Mutating a nanobody against a DUF4388 domain-containing protein

An aspartate on a helix, flanked by leucine and isoleucine, marks this site on a DUF4388 domain-containing protein from Nitrospirota. The binder was a nanobody, and both chains are numbered sequentially, without an antibody numbering scheme. Every structure and binding effect described here was computed, not measured.

Target sequence: MAVLKVFADVLQDFHEKKKNGALYVSVAVASENLIRFYFRDGEIYHLSYGATADRECLDILDCYDLDKAVYFDGMKSAVASSTLPRTRDLISAIRRTGKNVFID

Starting nanobody: QVQLQESGGGLVQAGGSLRLSCAVSGITISSYSMYWYRQAPGKQRELVAIILPSGNTEYADSAKGRFTISRDNTKNTVYLQMDNLKPEDTAVYYCNARQFFTQYWGQGTQVTVSS

Here is the predicted structure of the unmutated complex.
């Protein structure tokens, strides 16, 4: 059953639990793309949305309401590194947006 | 002081075209993601088009194939070319700039498409 949660709380939980995997997030409008958050030892090291990556994905995230999120344990990105802000700073910024998401 | 000023709206017959402009001052748009939104009376504001600093674009389904977002960094201006307009496109169109969850809005320009 899907449960509505504050999106920043979901990210904070994954950060604290040192998750290794990918969180796939759908937006609340028709889109052929998903926002993908890649975690390594709880740190977000890559974001993608179709051909868009990392910092530009944050502007995509900011402009859409979110729908559902599904976590894939152990899933890795082909991209090994990124220019993202520190994970705690990223979560803090996302918290200010007030986004909610349905988690299974 | 950051200002986004839309222009180019007006009354147009269905099937016609308009080109909206968003002149920006106070920031350099080359490092910002730029957006067009629209809001019809009694409806929620909806995204129309996105252009990212990389040049990548994205369009709402209602705009695909008819609208084109572009920018001219030398004029610090963003455009929305709107072709094959329909009465359903009648709305106030807003320019929006975003960077790292900071955002700025224009005051909007009215587009009215008559049948």
């Amino acid at each position: 059953m899907a449960v509505l949660k504050v999106f920043a709380d979901v990210l904070q939980d994954f950060h604290e639990k040192k998750k290794n995997g990918a969180l796939y997030v759908s937006v609340a409008v028709a889109s052929e793309n998903l926002i993908r958050f890649y975690f390594r030892d709880g740190e977000i090291y890559h974001l993608s949305y179709g051909a868009t990556a990392d910092r530009e994905c944050l502007d995509i995230l900011d402009c859409y309401d979110l729908d559902k999120a599904v976590y894939f344990d152990g899933m890795k990105s082909a991209v090994a590194s990124s220019t993202l802000p520190r994970t705690r700073d990223l979560i803090s910024a996302i918290r200010r947006t007030g986004k909610n998401v349905f988690i299974d | 002081q950051v200002q986004l000023q839309e222009s180019g709206g007006g009354l147009v017959q269905a099937g016609g075209s308009l080109r909206l402009s968003c002149a920006v001052s106070g920031i350099t748009i080359s490092s910002y993601s730029m957006y067009w939104y629209r809001q019809a009376p009694g409806k929620q504001r909806e995204l129309v088009a996105i252009i990212l600093p990389s040049g990548n674009t994205e369009y709402a389904d209602s705009a695909k194939g008819r609208f084109t977002i572009s920018r001219d960094n030398t004029k610090n201006t963003v455009y929305l070319q709107m072709d094959n307009l329909k009465p359903e496109d009648t709305a106030v169109y807003y320019c929006n700039a975003r960077q790292f969850f900071t955002q700025y809005w224009g005051q909007g320009t009215q587009v009215t498409v008559s049948s």

That aspartate, target Asp59, accepted hydrogen bonds from the nanobody's CDR1 and CDR3 loops, while CDR2 lay across target Glu56 and Ile60. Each mutant was made from, and compared with, the working design, meaning the best so far. Mutations always refer to the nanobody.

For L52F+F100Y, the prediction was that binding went down. Leu52 in CDR2 had packed against target Thr52, Glu56 and Ile60, and Phe100 in CDR3 had hydrogen-bonded to target Asp59 through its backbone. Both replacements added bulk, but the mutant could not be placed reliably, so its new contacts were unknown.

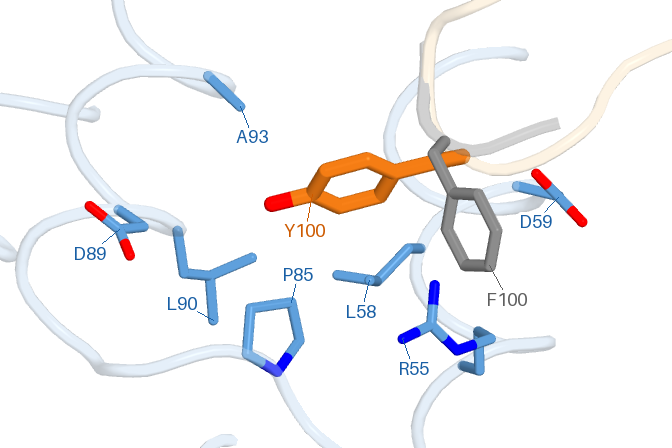
F100Y near target Leu58, Asp59, Pro85 and Ala93, with the old side chain gray, the new one orange and target residues blue. Here and below, any dashes link polar atoms that lie close in one sampled model; the description keeps to bonds found in a majority of the models.

The L52F+Q99R mutant was predicted to bind much worse. Gln99 in CDR3 had only grazed target Asp59. Arginine might have paired with that acid, but no dependable complex emerged, perhaps because a rigid ring fitted poorly where the nanobody's Leu52 had been.

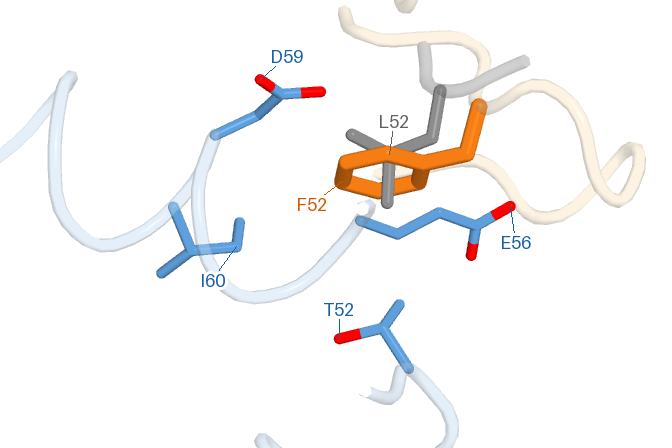
L52F beside target Thr52, Glu56, Asp59 and Ile60.

As a result of S33T+L52F, much predicted affinity was lost. Ser33 in CDR1 had hydrogen-bonded to target Asp59 and rested against it. Threonine kept the hydroxyl but added a methyl, and the binding mode became uncertain. L52F had appeared in every loss so far, though never alone.

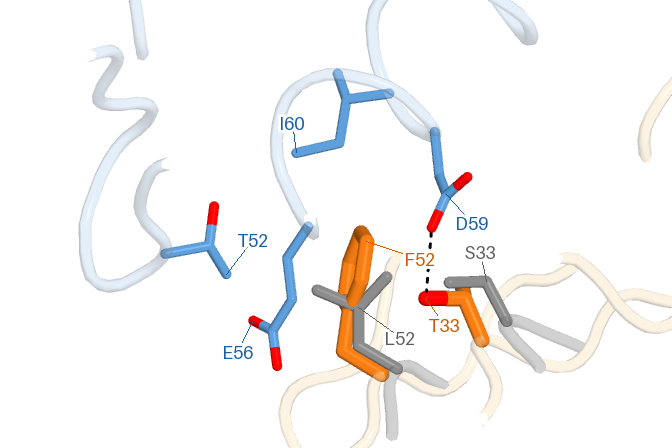
S33T and L52F near target Thr52, Glu56, Asp59 and Ile60.

In the computational screen, I50L+F100P was predicted to weaken binding greatly, leaving no clear arrangement. Ile50 in CDR2 had lightly touched target Ile60, Cys63 and Tyr64. Proline lacks a backbone NH, so it could not have donated the hydrogen bond that the nanobody's Phe100 gave target Asp59.

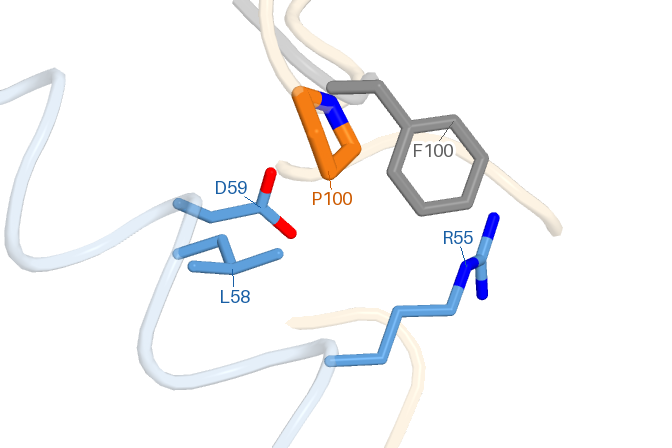
F100P beside target Arg55, Leu58 and Asp59.

The call for F100I+F101Y was a steep fall in predicted binding. Phe101 in CDR3 had nestled among target Leu58, Asp62, Ala93, Ile94 and Thr97. That largely nonpolar patch may have resisted a hydroxyl, while isoleucine could have strained the loop next door. The modelled complex was too uncertain to decide.

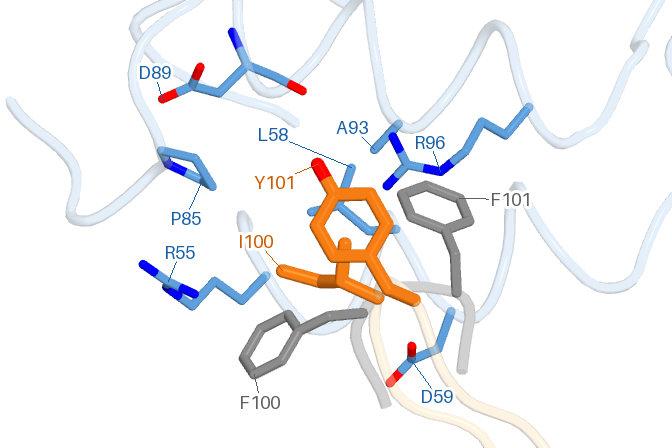
F100I and F101Y, overlaid on the earlier pose, near target Leu58, Asp59, Pro85 and Ala93.

The L52G+R98M mutant was expected to bind far more weakly. Arg98 in CDR3 had formed a salt bridge with target Asp62, hydrogen-bonded to its backbone and packed against target Cys63. Methionine removed the charge, glycine removed the leucine's packing surface, and no convincing placement remained.

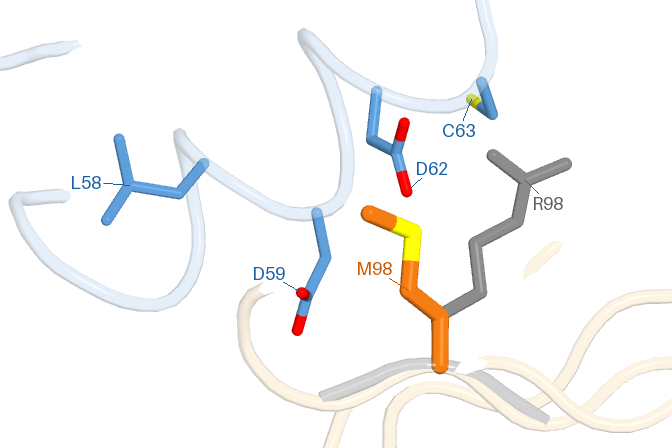
R98M, overlaid on the earlier pose, near target Asp59, Asp62 and Cys63.

With S54H+F101R, computed affinity dropped sharply and the orientation was unresolved. Ser54 in CDR2 had hydrogen-bonded to target Glu56 through both backbone and side chain, an arrangement the larger histidine might not reproduce. Arginine brought a charge to the greasy patch around target Leu58 and Ile94.

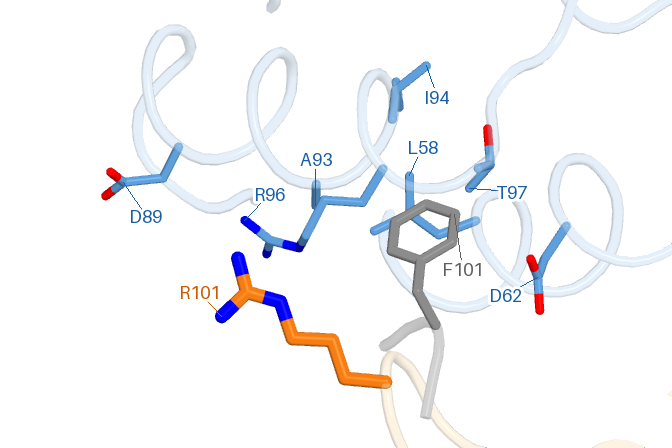
F101R near target Leu58, Asp62, Ala93, Ile94 and Thr97.

I50T+F101W was predicted to weaken binding. Threonine made the light contact near target Cys63 more polar, and tryptophan may have been too large for the space the nanobody's Phe101 had filled. The setback was milder than with the earlier Phe101 replacements, but the partner mutations differed and the geometry was again doubtful.

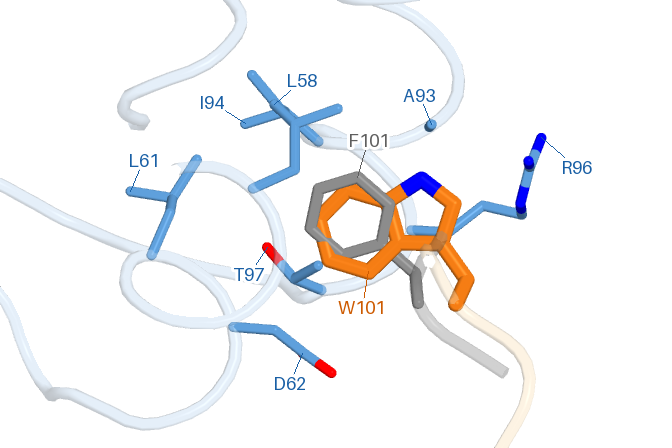
F101W near target Leu58, Leu61, Ala93, Ile94 and Thr97.

For L52G+F100H, predicted binding was far down, with no trustworthy structure. Histidine could in principle have kept the backbone bond to target Asp59. Glycine, however, left nothing to pack against target Ile60 and probably loosened CDR2.

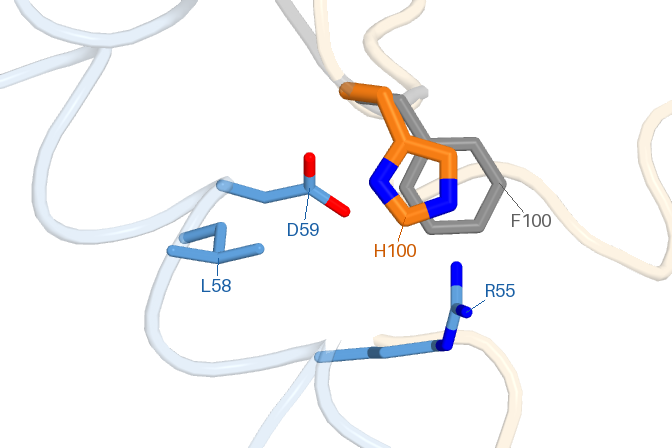
F100H, overlaid on the earlier pose, beside target Arg55, Leu58 and Asp59.

The S33G+S54D mutant was modelled as a much poorer binder and found no settled position. It lost the serine hydroxyls that had bonded to target Asp59 and Glu56. Aspartate also put a negative charge beside that glutamate, which was plausibly repulsive.

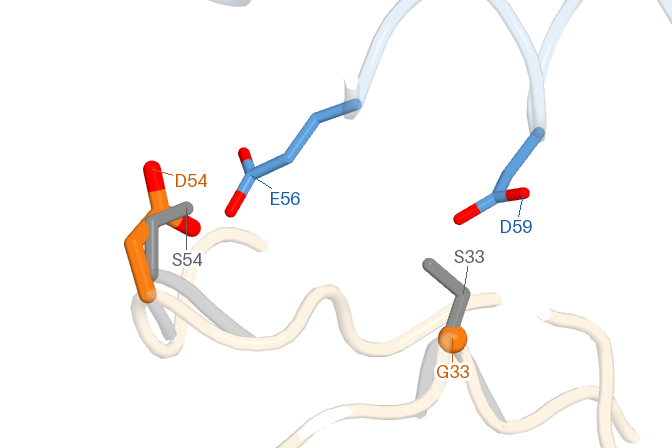
S33G and S54D, overlaid on the earlier pose, beside target Glu56 and Asp59.

As a result of S33L+L52V, expected affinity fell a long way. Leucine could not replace the serine's hydrogen bond to target Asp59, and the shorter valine may not have reached across target Thr52, Glu56 and Ile60. The new contacts could not be established.

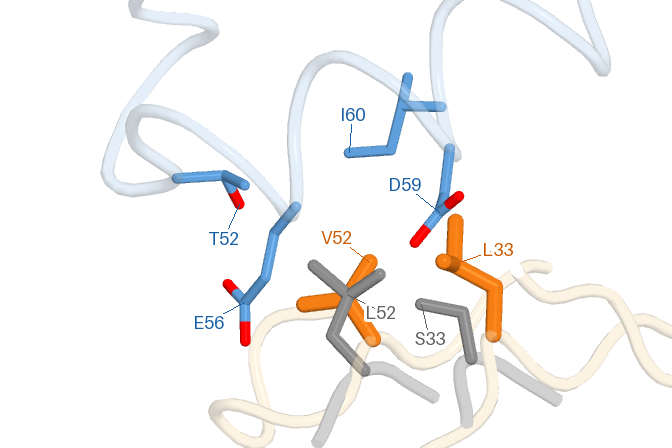
S33L and L52V near target Thr52, Glu56, Asp59 and Ile60.

In the screen, Y35I+R98F was predicted to weaken binding severely. Tyr35 in CDR1 had hydrogen-bonded to the backbone of target Asp59 and packed on target Cys63. Isoleucine could not make that bond, phenylalanine could not form the salt bridge to target Asp62, and the model offered no credible alternative.

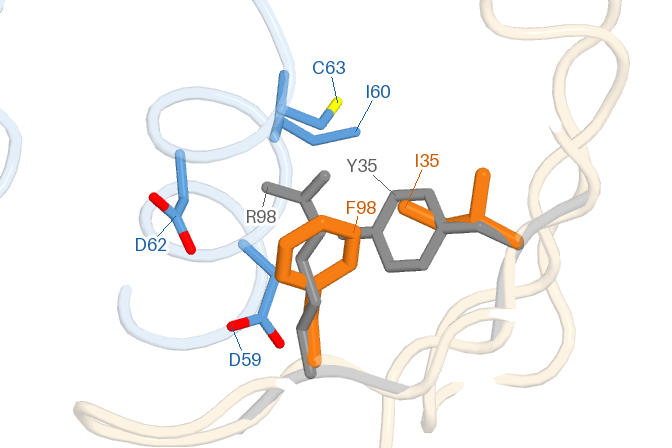
Y35I and R98F, overlaid on the earlier pose, near target Asp59, Asp62 and Cys63.

The call for Y35N+N56T was a large rise in predicted binding, and it became the working design. Asn35 gave up the tyrosine's hydrogen bond and only brushed target Cys63. In CDR2, Asn56 had skimmed target Ala51 and Thr52, and its threonine replacement skimmed just the latter.

The new contacts lay elsewhere. Framework Tyr37 hydrogen-bonded to the backbone of target Cys63 and the nanobody's Ile50 packed against that cysteine, although its Leu52 lost packing on target Thr52. Removing the bulky tyrosine may have let the surfaces settle closer, but neither mutation was tested alone. If so, the earlier Y35I+R98F loss may have owed more to the missing arginine.

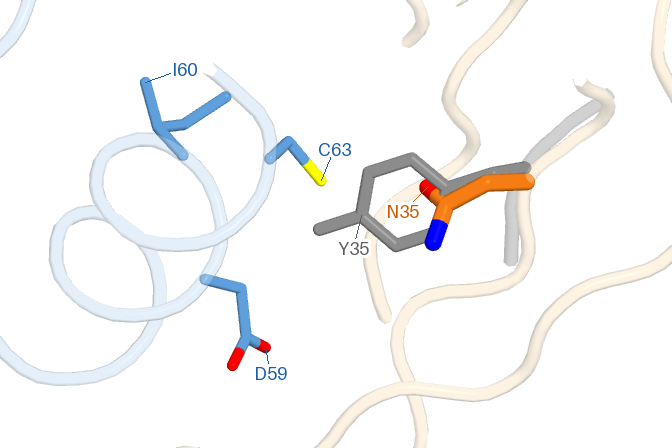
Y35N beside target Asp59, Ile60 and Cys63.

The N35D+T56I mutant was predicted to bind better still, and became the working design. Ile56 packed on target Ala51 and Thr52, plausibly because its longer nonpolar side chain reached their methyl groups. The nanobody's Leu52 regained target Thr52, and Gln103 in CDR3 gained a hydrogen bond to target Asp62. Asp35 still only grazed target Cys63, so the contacts did not explain what its charge contributed near this acidic helix.

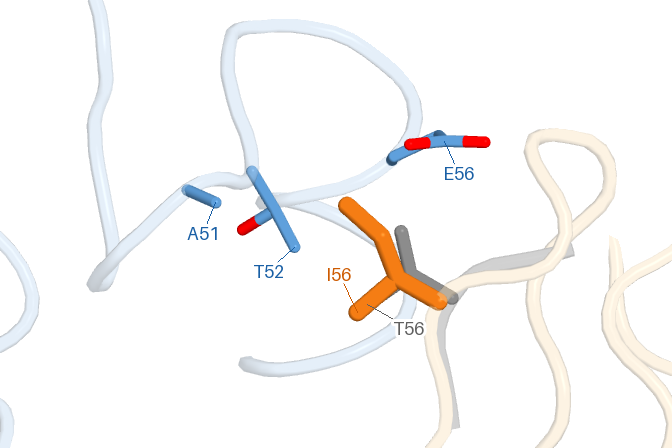
T56I beside target Ala51, Thr52 and Glu56.

With S33D+F101Y, much of the computed affinity was lost, along with any reliable geometry. Aspartate replaced a hydrogen-bond donor with a like charge facing target Asp59. Tyrosine again brought a hydroxyl to the patch around the nanobody's Phe101, which by now included target Leu61.

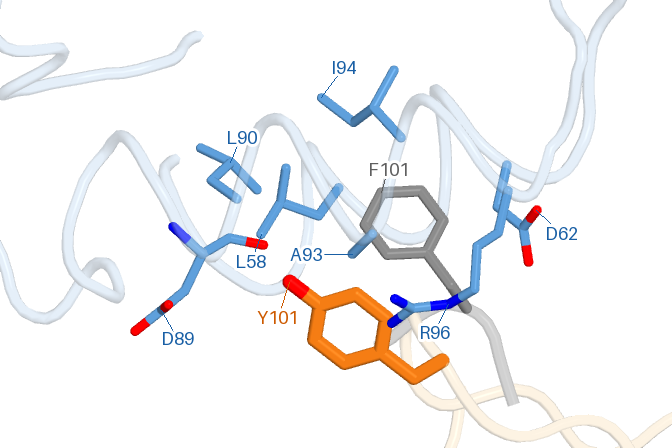
F101Y, overlaid on the earlier pose, near target Leu58, Asp62, Ala93 and Ile94.

Screening predicted that E58D+Q99R would weaken binding greatly. Glu58 in CDR2 had hydrogen-bonded to target Tyr49 and Tyr64, and the shorter aspartate may have failed to reach them. Arginine again replaced the glutamine that grazed target Asp59, but the complex was too ill-defined to apportion the loss.

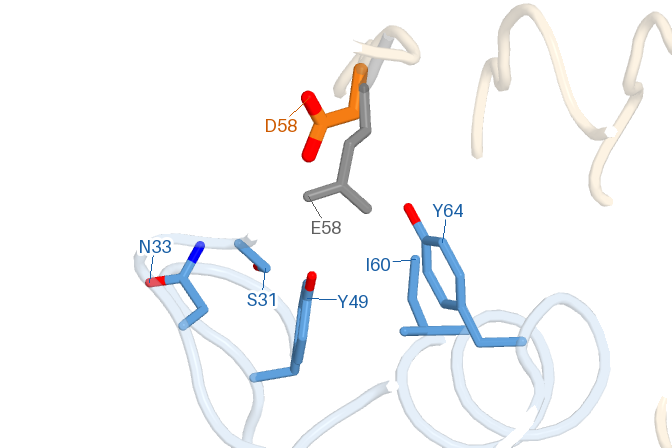
E58D, overlaid on the earlier pose, near target Tyr49, Ile60 and Tyr64.

The best design overall was the N35D+T56I mutant, which differed from the start by Y35D+N56I. It was predicted to bind far better than the starting nanobody, with a confidently modelled interface.

Final nanobody: QVQLQESGGGLVQAGGSLRLSCAVSGITISSYSMDWYRQAPGKQRELVAIILPSGITEYADSAKGRFTISRDNTKNTVYLQMDNLKPEDTAVYYCNARQFFTQYWGQGTQVTVSS

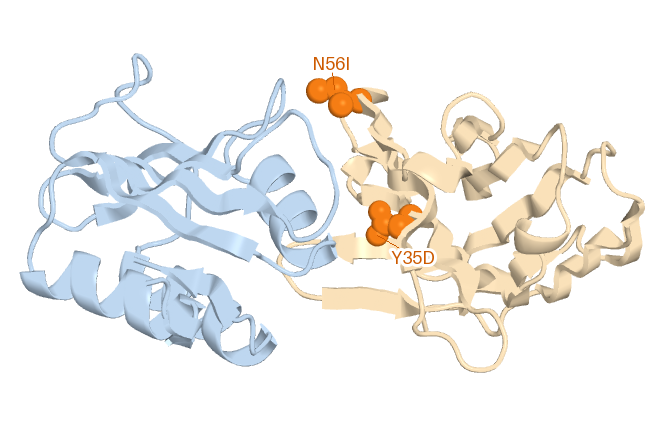
The final complex, with the target pale blue, the nanobody pale orange and the side chains that differ from the start as orange spheres.

The predictions favored a nanobody that met the target's acids with hydrogen-bond donors: Ser33 and the Phe100 backbone for target Asp59, Ser54 for target Glu56, and Gln103 plus the positive Arg98 for target Asp62. The nanobody's Glu58 spanned target Tyr49 and Tyr64, and its Tyr37 bonded to the backbone of target Cys63.

Around these bonds, the models favored fitted nonpolar side chains. The nanobody's Phe100 and Phe101 covered the patch around target Leu58 and Ala93, its Leu52 lay on target Ile60, its Leu47 and Ile50 on target Tyr64, and its Ile56 on target Ala51 and Thr52. A small polar residue at nanobody position 35 accompanied both gains.

The predictions argued against resizing the nanobody's Leu52, replacing its Phe100, Phe101 or Arg98, shortening its Glu58, adding arginine at its position 99, or altering its Ser33 and Ser54, including to acids that would face the target's own. Because mutations came in pairs, each of these single-position preferences remains an inference.